# A minibinder against the loops of oxidoreductase YdbC

The surface of oxidoreductase YdbC that this binder covers consists mostly of loops, with a few strand and helix residues among them. It offers aromatic and aliphatic side chains, exposed backbone and scattered charges. The binder is a helical protein of 81 residues.

Target sequence: MSTFALGGDLRVNRIGFGTMRLAAPPEPGTDPGMGHIWRAPADRDAAVAVLRRAVELGANLIDTADSYALGENEELVAAALRPYREDVVVATKVGVVRPGPLEWVPLGHPAYLRQQAELSLRRLGLDRIDLLQLHRIDPNVPLADQIGALKQLVDEGKVRHIGLSEASVAQLREAAAITPIASVQNLYNLGDRHHEDVVDYAAAQGIAFIPFFPVAMGAHAAPDGPVAAVAAEVGATPAQTALAWLLRRSPTVLPIPGTTSLAHLEENLAAARVTLNDEQFERLSAVAPPVVAA

Starting binder sequence: SKELSPAARALLARMMAKVAAEADDDEEDDPDDQIFELMKQVVRALERGEPLSEEAEQFMKEYNVSSEDIKKILKQLLLMF

Co-folded model of the target and the binder:
């Protein structure tokens, strides 16, 4: 599997693992939408098994957040992976508060960001977080103050690298003028190209681009569509083909597909062995041409 | 934060469940995948001042949601990541 030096010094395999979906579904007989990513998994042993298997298969970049199950997702990572292998890179996020199960609110107050980073250290069982991402820029707080709070954590030895999520090129430039930025995590896949300029900026700057929602859904996966056609040509699934496209799109792209299924986990990691030629890559790239953000 | 209408809350909960449950085994024609793409189309049309497609208008009627509802729903879904 290809590797990337995150922040210049943390070598990661280019397919990581996103932990969001390990948060429990609701209890039977409750509103199915109200409990997701709000509570710890009902089957904790199964979630632990998936996390351990991901690391065994080579996903050494593990992405979580303080907001996932109100911190219980970070505790799950610790339960599964401690004592951490030296080559495991743990990424988490701060800057989104959860007032209720359907509410995700950016909160970038420096005191809040610092408190949540301290709590993440405790829940993860770490002296230093390898990558701390600002989950969302709070529009009500100057960006410099939010980045400054994370920079103070780096200066104190509590955080190694800083990243952003859902950031523009302009915001990345502003943040980079304050402190080195190691990653950006934005919506990006075959069918959603809004952040194409961020993908290219990250490549030019040596910044990791972490696409969330990396496998396109709906019409792009249709059985007679172009993704299915290329998948058949390369002897892969449509999901593997979408991941292979992301890996080829730029050398700094680090997909973090998440799953609760051991079979899907193996399928996702096997995408690293899928090769697209130039013609196949161009056909996939034409599915949803780049869109300029307004 | 302003409260979502009952229809908008129901659609948000459904789409959060879809996102959380995972991109499954890829069965074609999952209607929830199409709903997500339609919501994105509505938001883009509003941001660009473009008319909504007939398909987008039919979607909004079927689910009893306004374009403002859809903006709120999509914003919350993307914040999950």
């Amino acid at each position: 599997m290809s590797t990337f030096a995150l922040g210049g010094d943390l070598r990661v395999n280019r397919i990581g693992f996103g932990t969001m979906r390990l948060a429990a579904p609701p209890e039977p007989g409750t509103d199915p939408g109200m409990g997701h990513i709000w509570r710890a998994p009902a089957d904790r042993d199964a979630a632990v098994a998936v996390l351990r298997r991901a690391v065994e298969l080579g996903a050494n970049l593990i992405d979580t957040a303080d907001s996932y199950a109100l911190g219980e997702n970070e505790e799950l990572v610790a339960a599964a992976l401690r004592p951490y292998r030296e080559d495991v890179v743990v990424a988490t996020k701060v800057g989104v508060v959860r007032p209720g199960p359907l509410e995700w609110v950016p909160l970038g107050h420096p005191a809040y960001l610092r408190q949540q980073a301290e709590l993440s250290l405790r829940r993860l069982g770490l002296d230093r977080i390898d990558l701390l991402q600002l989950h969302r820029i709070d529009p009500n707080v100057p960006l410099a103050d939010q980045i400054g709070a994370l920079k103070q954590l780096v200066d104190e030895g509590k955080v190694r690298h800083i990243g952003l999520s859902e950031a523009s090129v302009a915001q990345l430039r502003e943040a980079a003028a304050i402190t080195p930025i190691a990653s950006v995590q934005n919506l990006y896949n075959l069918g959603d190209r809004h952040h194409e300029d961020v993908v290219d900026y990250a490549a030019a700057q040596g910044i990791a681009f972490i696409p969330f929602f990396p496998v396109a859904m709906g019409a792009h996966a249709a059985p007679d569509g172009p993704v299915a056609a290329v998948a058949a040509e390369v002897g892969a699934t449509p999901a593997q083909t979408a991941l292979a496209w992301l890996l080829r799109r730029s050398p700094t792209v680090l997909p973090i597909p998440g799953t609760t299924s051991l079979a899907h986990l193996e399928e996702n990691l096997a995408a690293a062995r899928v090769t697209l030629n130039d013609e196949q890559f161009e056909r996939l790239s034409a599915v949803a041409p780049p869109v300029v953000a307004a | 934060s302003k409260e979502l209408s009952p229809a908008a809350r129901a659609l948000l909960a459904r789409m959060m469940a879809k996102v959380a449950a995972e991109a499954d085994d890829d069965e074609e024609d999952d209607p929830d995948d199409q709903i997500f793409e339609l919501m994105k189309q509505v938001v883009r049309a509003l941001e660009r001042g473009e008319p909504l497609s007939e398909e987008a208008e039919q979607f909004m009627k079927e689910y009893n949601v306004s374009s403002e509802d859809i903006k709120k729903i999509l914003k919350q879904l993307l914040l999950m990541f």

Every structure and binding effect described here is computed, not measured.

## Glutamate 28 to threonine, lysine 40 to alanine, glutamine 76 to arginine

In prediction, this mutant looks like neither a better nor a worse binder than the starting design, which remains the running best. Ala40 gives up a salt bridge to target Asp192, and Arg76 loses a hydrogen bond to the backbone of target Trp104. Binder position 28 has no steady contact either way. Neither lost bond seems essential here.

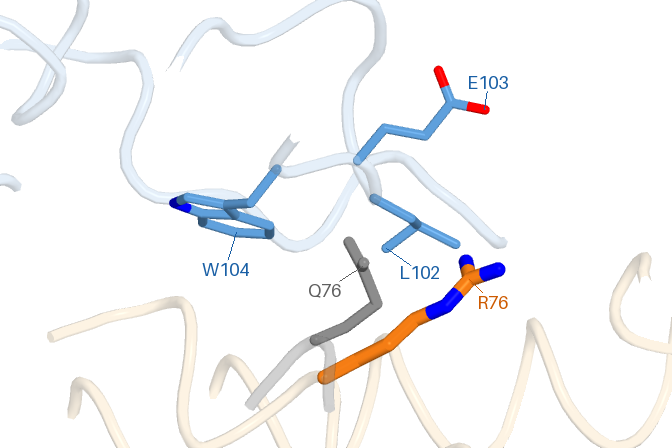
Glutamine 76 to arginine, with the old side chain gray, the new one orange, and target Leu102, Glu103 and Trp104 blue. Throughout, dashed lines are the polar contacts of just the one model drawn; some don't hold up in repeat predictions, and the text doesn't count them.

## Arginine 9 to lysine, methionine 80 to alanine

Introduced into this binder, the pair is a neutral change for predicted binding and is not kept. Lys9 only grazes target Leu102, where arginine packed, while Ala80 still rests against target Trp104. A long side chain appears unnecessary at binder position 80.

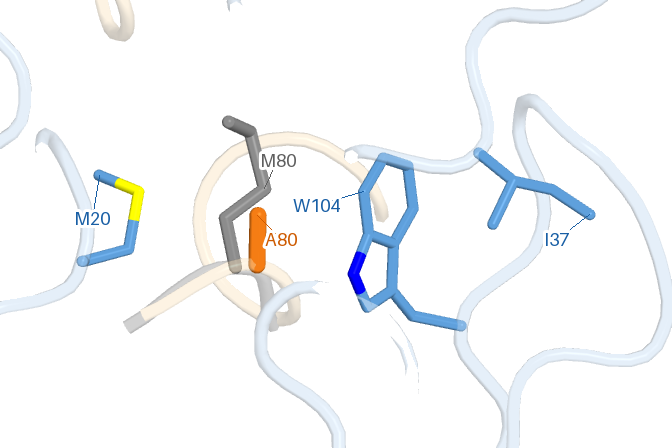
Methionine 80 to alanine, with target Met20, Ile37 and Trp104.

## Arginine 9 to lysine, methionine 16 to phenylalanine, alanine 20 to valine

Where these helix 1 mutations are made, predicted affinity slips. Lys9 leaves target Leu102, Phe16 keeps that contact and adds target His36, and Val20 meets target Ile37 as alanine did. Extra bulk may suit these loops poorly, and the running best stands.

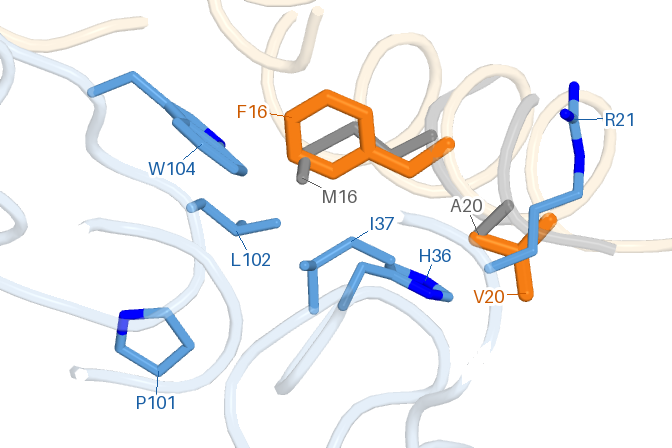
Methionine 16 to phenylalanine and alanine 20 to valine, with target His36, Ile37 and Leu102.

## Serine 1 to glycine, glutamate 22 to aspartate

As modelled, this mutant looks like a better binder than the running best, and replaces it. In its loop, Asp22 keeps hydrogen bonds to target Thr259 and the Thr260 backbone but drops the one to His264. Gly1 loses a faint contact with target Glu103. The shorter acid may seat the binder more snugly, since its Met16 and Ala20 now reach target Trp38.

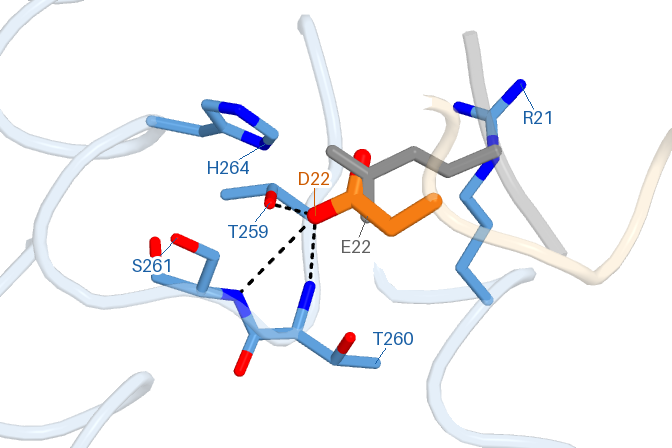
Glutamate 22 to aspartate, with target Thr259, Thr260 and His264.

## Valine 19 to proline, phenylalanine 36 to valine

Together, these mutations are a large setback for predicted binding and are discarded. Beforehand, the backbone of binder Val19 hydrogen-bonds to target Arg21, and binder Phe36 lies against target Pro214. The mutant cannot be placed reliably, so its contacts are unknown. Proline may distort helix 1, and valine may leave a packing gap beside helix 2.

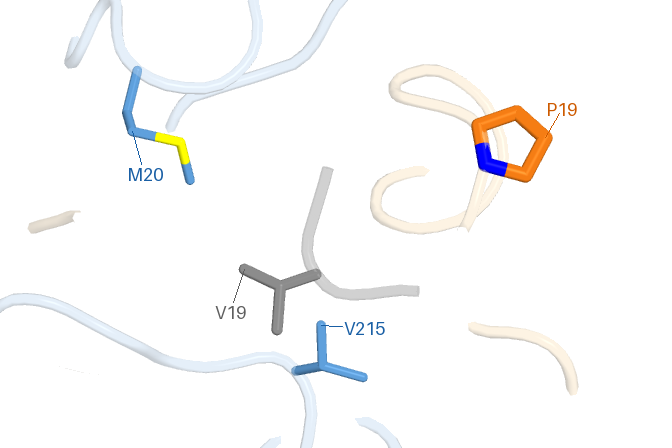
Valine 19 to proline, laid onto the earlier design's pose, with target Met20 and Val215.

## Valine 19 to isoleucine, aspartate 22 to serine, phenylalanine 36 to methionine

With these mutations, computed affinity falls, so none is kept. Ile19 adds packing against target Phe213, but Ser22 trades target Thr259 and Thr260 for Arg21, and Met36 loses target Pro214. The salt bridge from binder Lys40 also disappears. The losses plausibly outweigh the gains.

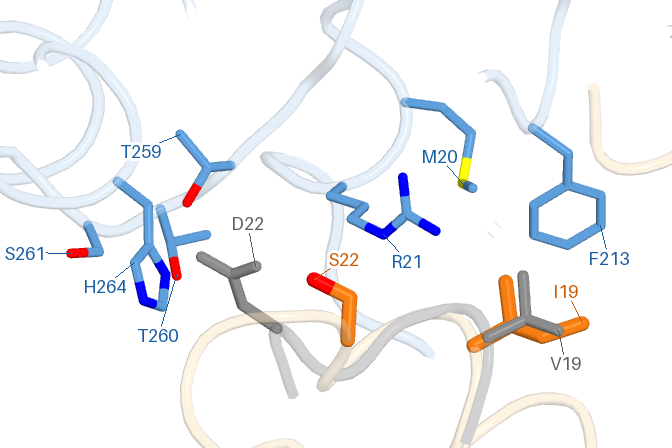
Aspartate 22 to serine and valine 19 to isoleucine, with target Arg21, Phe213, Thr259 and Thr260.

## Alanine 13 to glutamate, methionine 16 to glutamine, serine 67 to glutamate

This mutant is predicted to bind neither better nor worse than the running best, which stays. Glu13 moves from target Pro32 to Met34 and Leu102. Gln16 exchanges packing against target Trp38 and Trp104 for a hydrogen bond to the Leu102 backbone, perhaps an even trade. Binder position 67 remains off the interface.

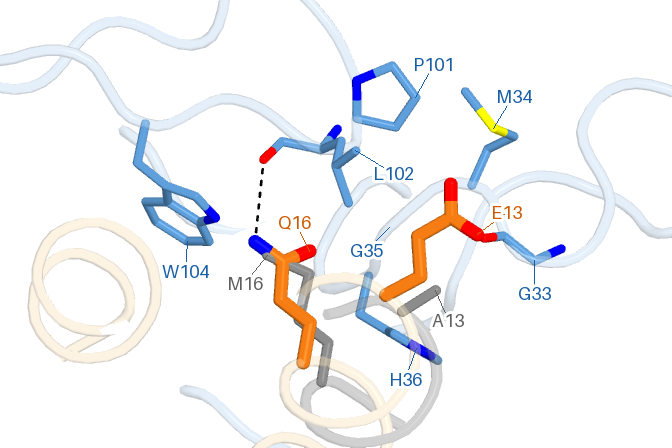
Methionine 16 to glutamine and alanine 13 to glutamate, with target Met34, Leu102 and Trp104.

## Arginine 48 to glutamine, methionine 80 to phenylalanine

Introduced together, these are a severe setback for modelled binding and are dropped. Gln48 loses only a marginal contact with target Val291. Phe80 keeps target Met20 and Trp104 and swaps Trp38 for Ile37, but the binder shifts, and its Arg9 and Met16 lose contacts. The rigid ring may fit only by displacing the binder.

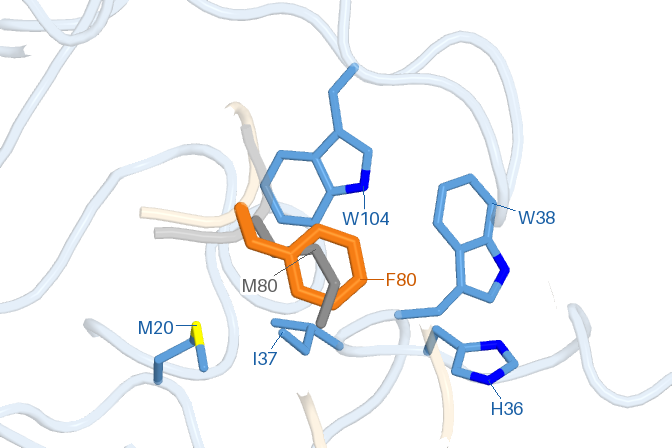
Methionine 80 to phenylalanine, with target Met20, Ile37, Trp38 and Trp104.

## Methionine 16 to phenylalanine, alanine 20 to arginine, aspartate 33 to glutamate

Where these mutations are made, predicted affinity drops sharply, leaving the running best unchanged. Binder positions 16 and 20 both lose target Trp38, and the binder moves. Its Arg20 and Glu33 gain hydrogen bonds to the target backbone at Ala23 and Gly218, respectively. Larger side chains on helix 1 again seem hard to accommodate.

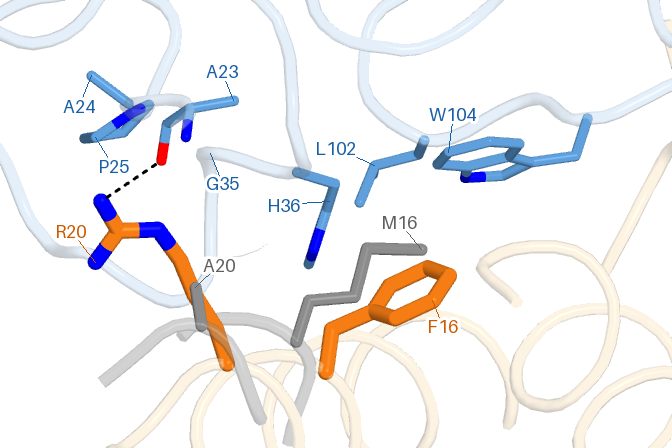
Alanine 20 to arginine and methionine 16 to phenylalanine, with target Ala23, His36 and Leu102.

## Lysine 2 to leucine, methionine 16 to glutamine, glutamate 54 to proline

In prediction, this mutant looks like a better binder and becomes the running best. Where lysine had no lasting contact, Leu2 packs against target Leu102 and Glu103, and its backbone hydrogen-bonds to the latter. Gln16 again bonds to the backbone of target Leu102, while binder position 54 stays out of contact. Glutamine also appeared in a neutral mutant, so Leu2 is a plausible contributor, though not an isolated one.

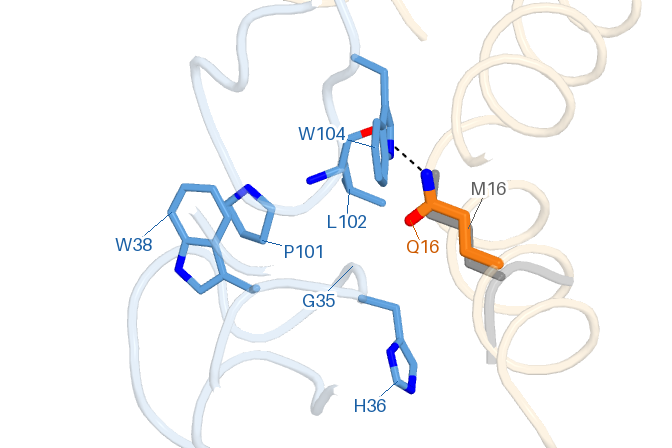
Methionine 16 to glutamine, with target Trp38, Leu102 and Trp104.

## Alanine 13 to glycine, arginine 44 to leucine, phenylalanine 81 to methionine

This trio is a setback for computed binding and is not kept. Leu44 cannot make arginine's salt bridge to target Asp192 or its hydrogen bond to His194. The terminal Met81 retains target Met20 and Phe212 but loses Phe213. Gly13 remains peripheral, although glycine could loosen helix 1. Any of the three may contribute.

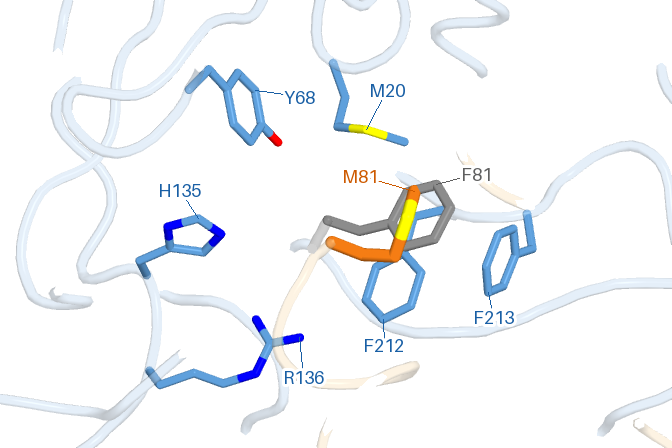
Phenylalanine 81 to methionine, with target Met20, Phe212 and Phe213.

## Leucine 2 to histidine, valine 19 to tryptophan

With this pair, expected affinity falls steeply, and the running best stands. His2 loses leucine's hold on target Leu102 and Glu103. Trp19 preserves the backbone bond to target Arg21 but gains no packing for its size. A released N-terminus and crowding are both possible causes.

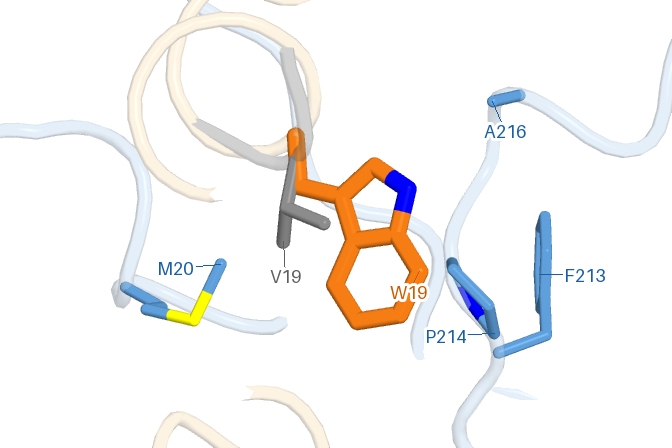
Valine 19 to tryptophan, with target Met20, Phe213 and Pro214.

## Glutamine 16 to methionine, aspartate 33 to asparagine, glutamine 76 to phenylalanine

As modelled, this mutant looks like a much worse binder than the running best and is discarded. Met16 and Phe76 both pack against the target, but cannot replace the glutamines' hydrogen bonds to its backbone at Leu102 and Trp104. Asn33 merely brushes target Gly218, and binder Leu2 releases target Glu103. Losing several bonds along one stretch may cost more than losing one.

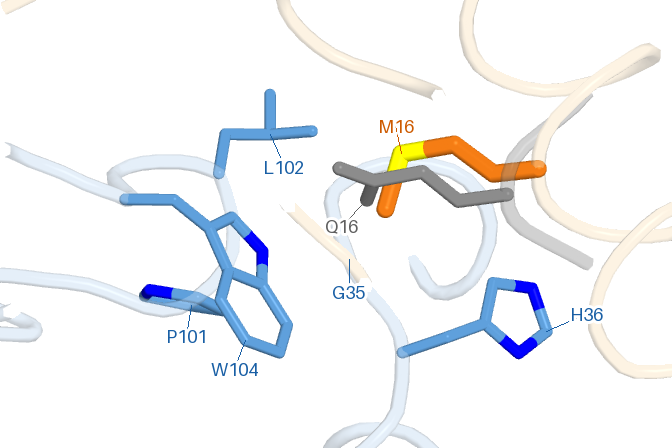
Glutamine 16 to methionine, with target Gly35, His36 and Leu102.

## Alanine 13 to leucine, aspartate 33 to glutamate

Introduced into this binder, these mutations are a setback for predicted binding and are dropped. Leu13 gains packing against target Pro26, Thr30 and Leu102, while Glu33 only skims the target near Gly218. Binder Gln76, Leu79 and Met80 each lose an interaction, suggesting that the new packing comes at the expense of helix 4.

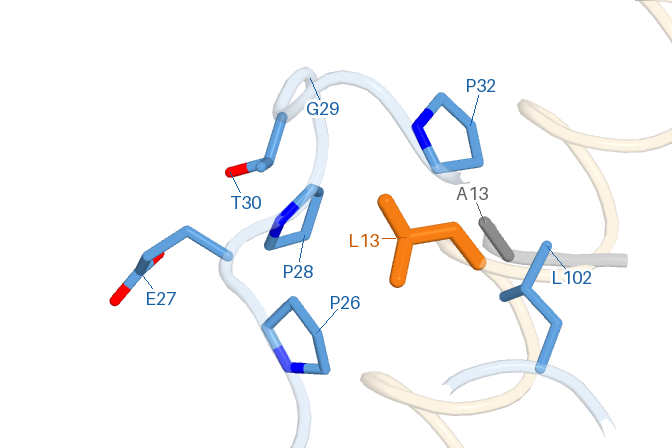
Alanine 13 to leucine, with target Pro26, Thr30 and Leu102.

## Glutamate 55 to alanine, leucine 74 to phenylalanine, phenylalanine 81 to histidine

Where these mutations are made, predicted affinity climbs, and all three are carried forward. Unlike glutamate, Ala55 in helix 3 settles against target Ala293 and Ala294, while binder Glu37 and Leu38 gain target Pro290 and Val292. Phe74 just reaches target Leu187. His81 keeps its backbone bonds to target Tyr68 and Lys93 and its contact with Phe212, exchanging Met20 and Phe213 for Pro214. Engaging the target's nonpolar tail may explain the gain.

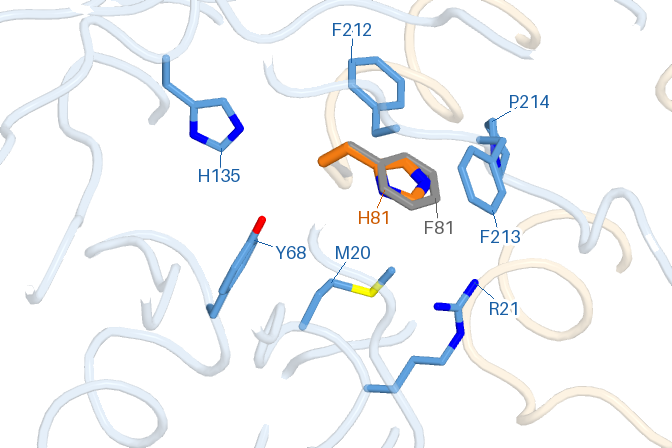
Phenylalanine 81 to histidine, with target Tyr68, Phe212 and Pro214.

## Aspartate 25 to glutamine, arginine 44 to leucine, arginine 48 to phenylalanine

This mutant is predicted to bind worse than the running best and is not kept. Gln25 removes a like charge near target Glu267 but sacrifices a hydrogen bond to His264. Leu44 again loses target Asp192 and His194, and Phe48 finds no partner. Both mutants carrying Leu44 fare worse, which suggests that the arginine matters.

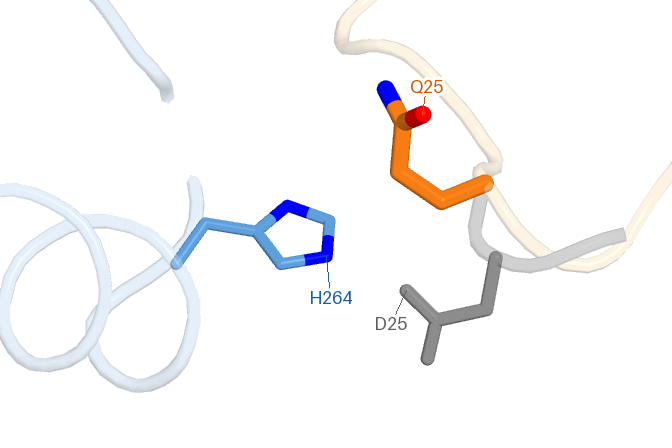
Aspartate 25 to glutamine, with target His264.

## The resulting design and what YdbC favors

The overall best design carries Gly1, Leu2, Gln16, Asp22, Pro54, Ala55, Phe74 and His81. It is predicted to bind far better than the start, with a confidently modelled interface.

Final binder sequence: GLELSPAARALLARMQAKVAADADDDEEDDPDDQIFELMKQVVRALERGEPLSPAAEQFMKEYNVSSEDIKKIFKQLLLMH

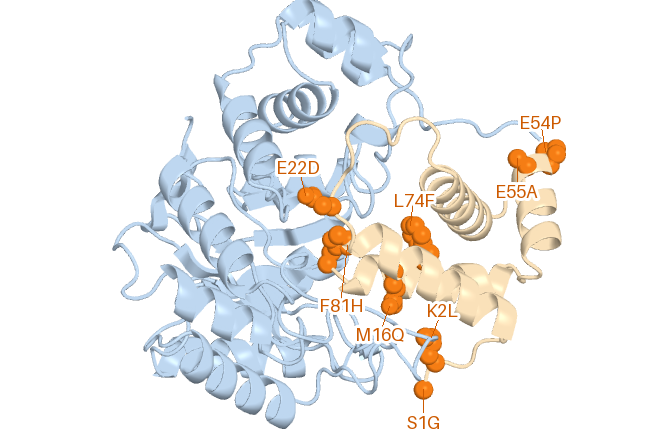
The final complex, with the target pale blue, the binder pale orange and side chains that differ from the start as orange spheres.

No mutation is tested alone, so preferences at single positions are inferences. The predictions favor an anchored binder C-terminus: Leu78 against target Leu187 and Phe212, Leu79 against target Trp104 and Pro106, and a ring at position 81, whose backbone bonds to target Tyr68 and Lys93.

Along target Leu102 to Trp104, they favor hydrogen bonds combined with packing, supplied by binder Leu2, Gln16 and Gln76. They also favor a short acid at binder position 22 for target Thr259 and Thr260, arginine at 44 for target Asp192 and His194, phenylalanine at 36 for target Pro214, and alanine at 55 for the target's tail.

On the binder, the predictions argue against replacing Val19, placing phenylalanine at 16 or 80, enlarging Ala20, or exchanging hydrogen-bonding interface residues for hydrophobic ones.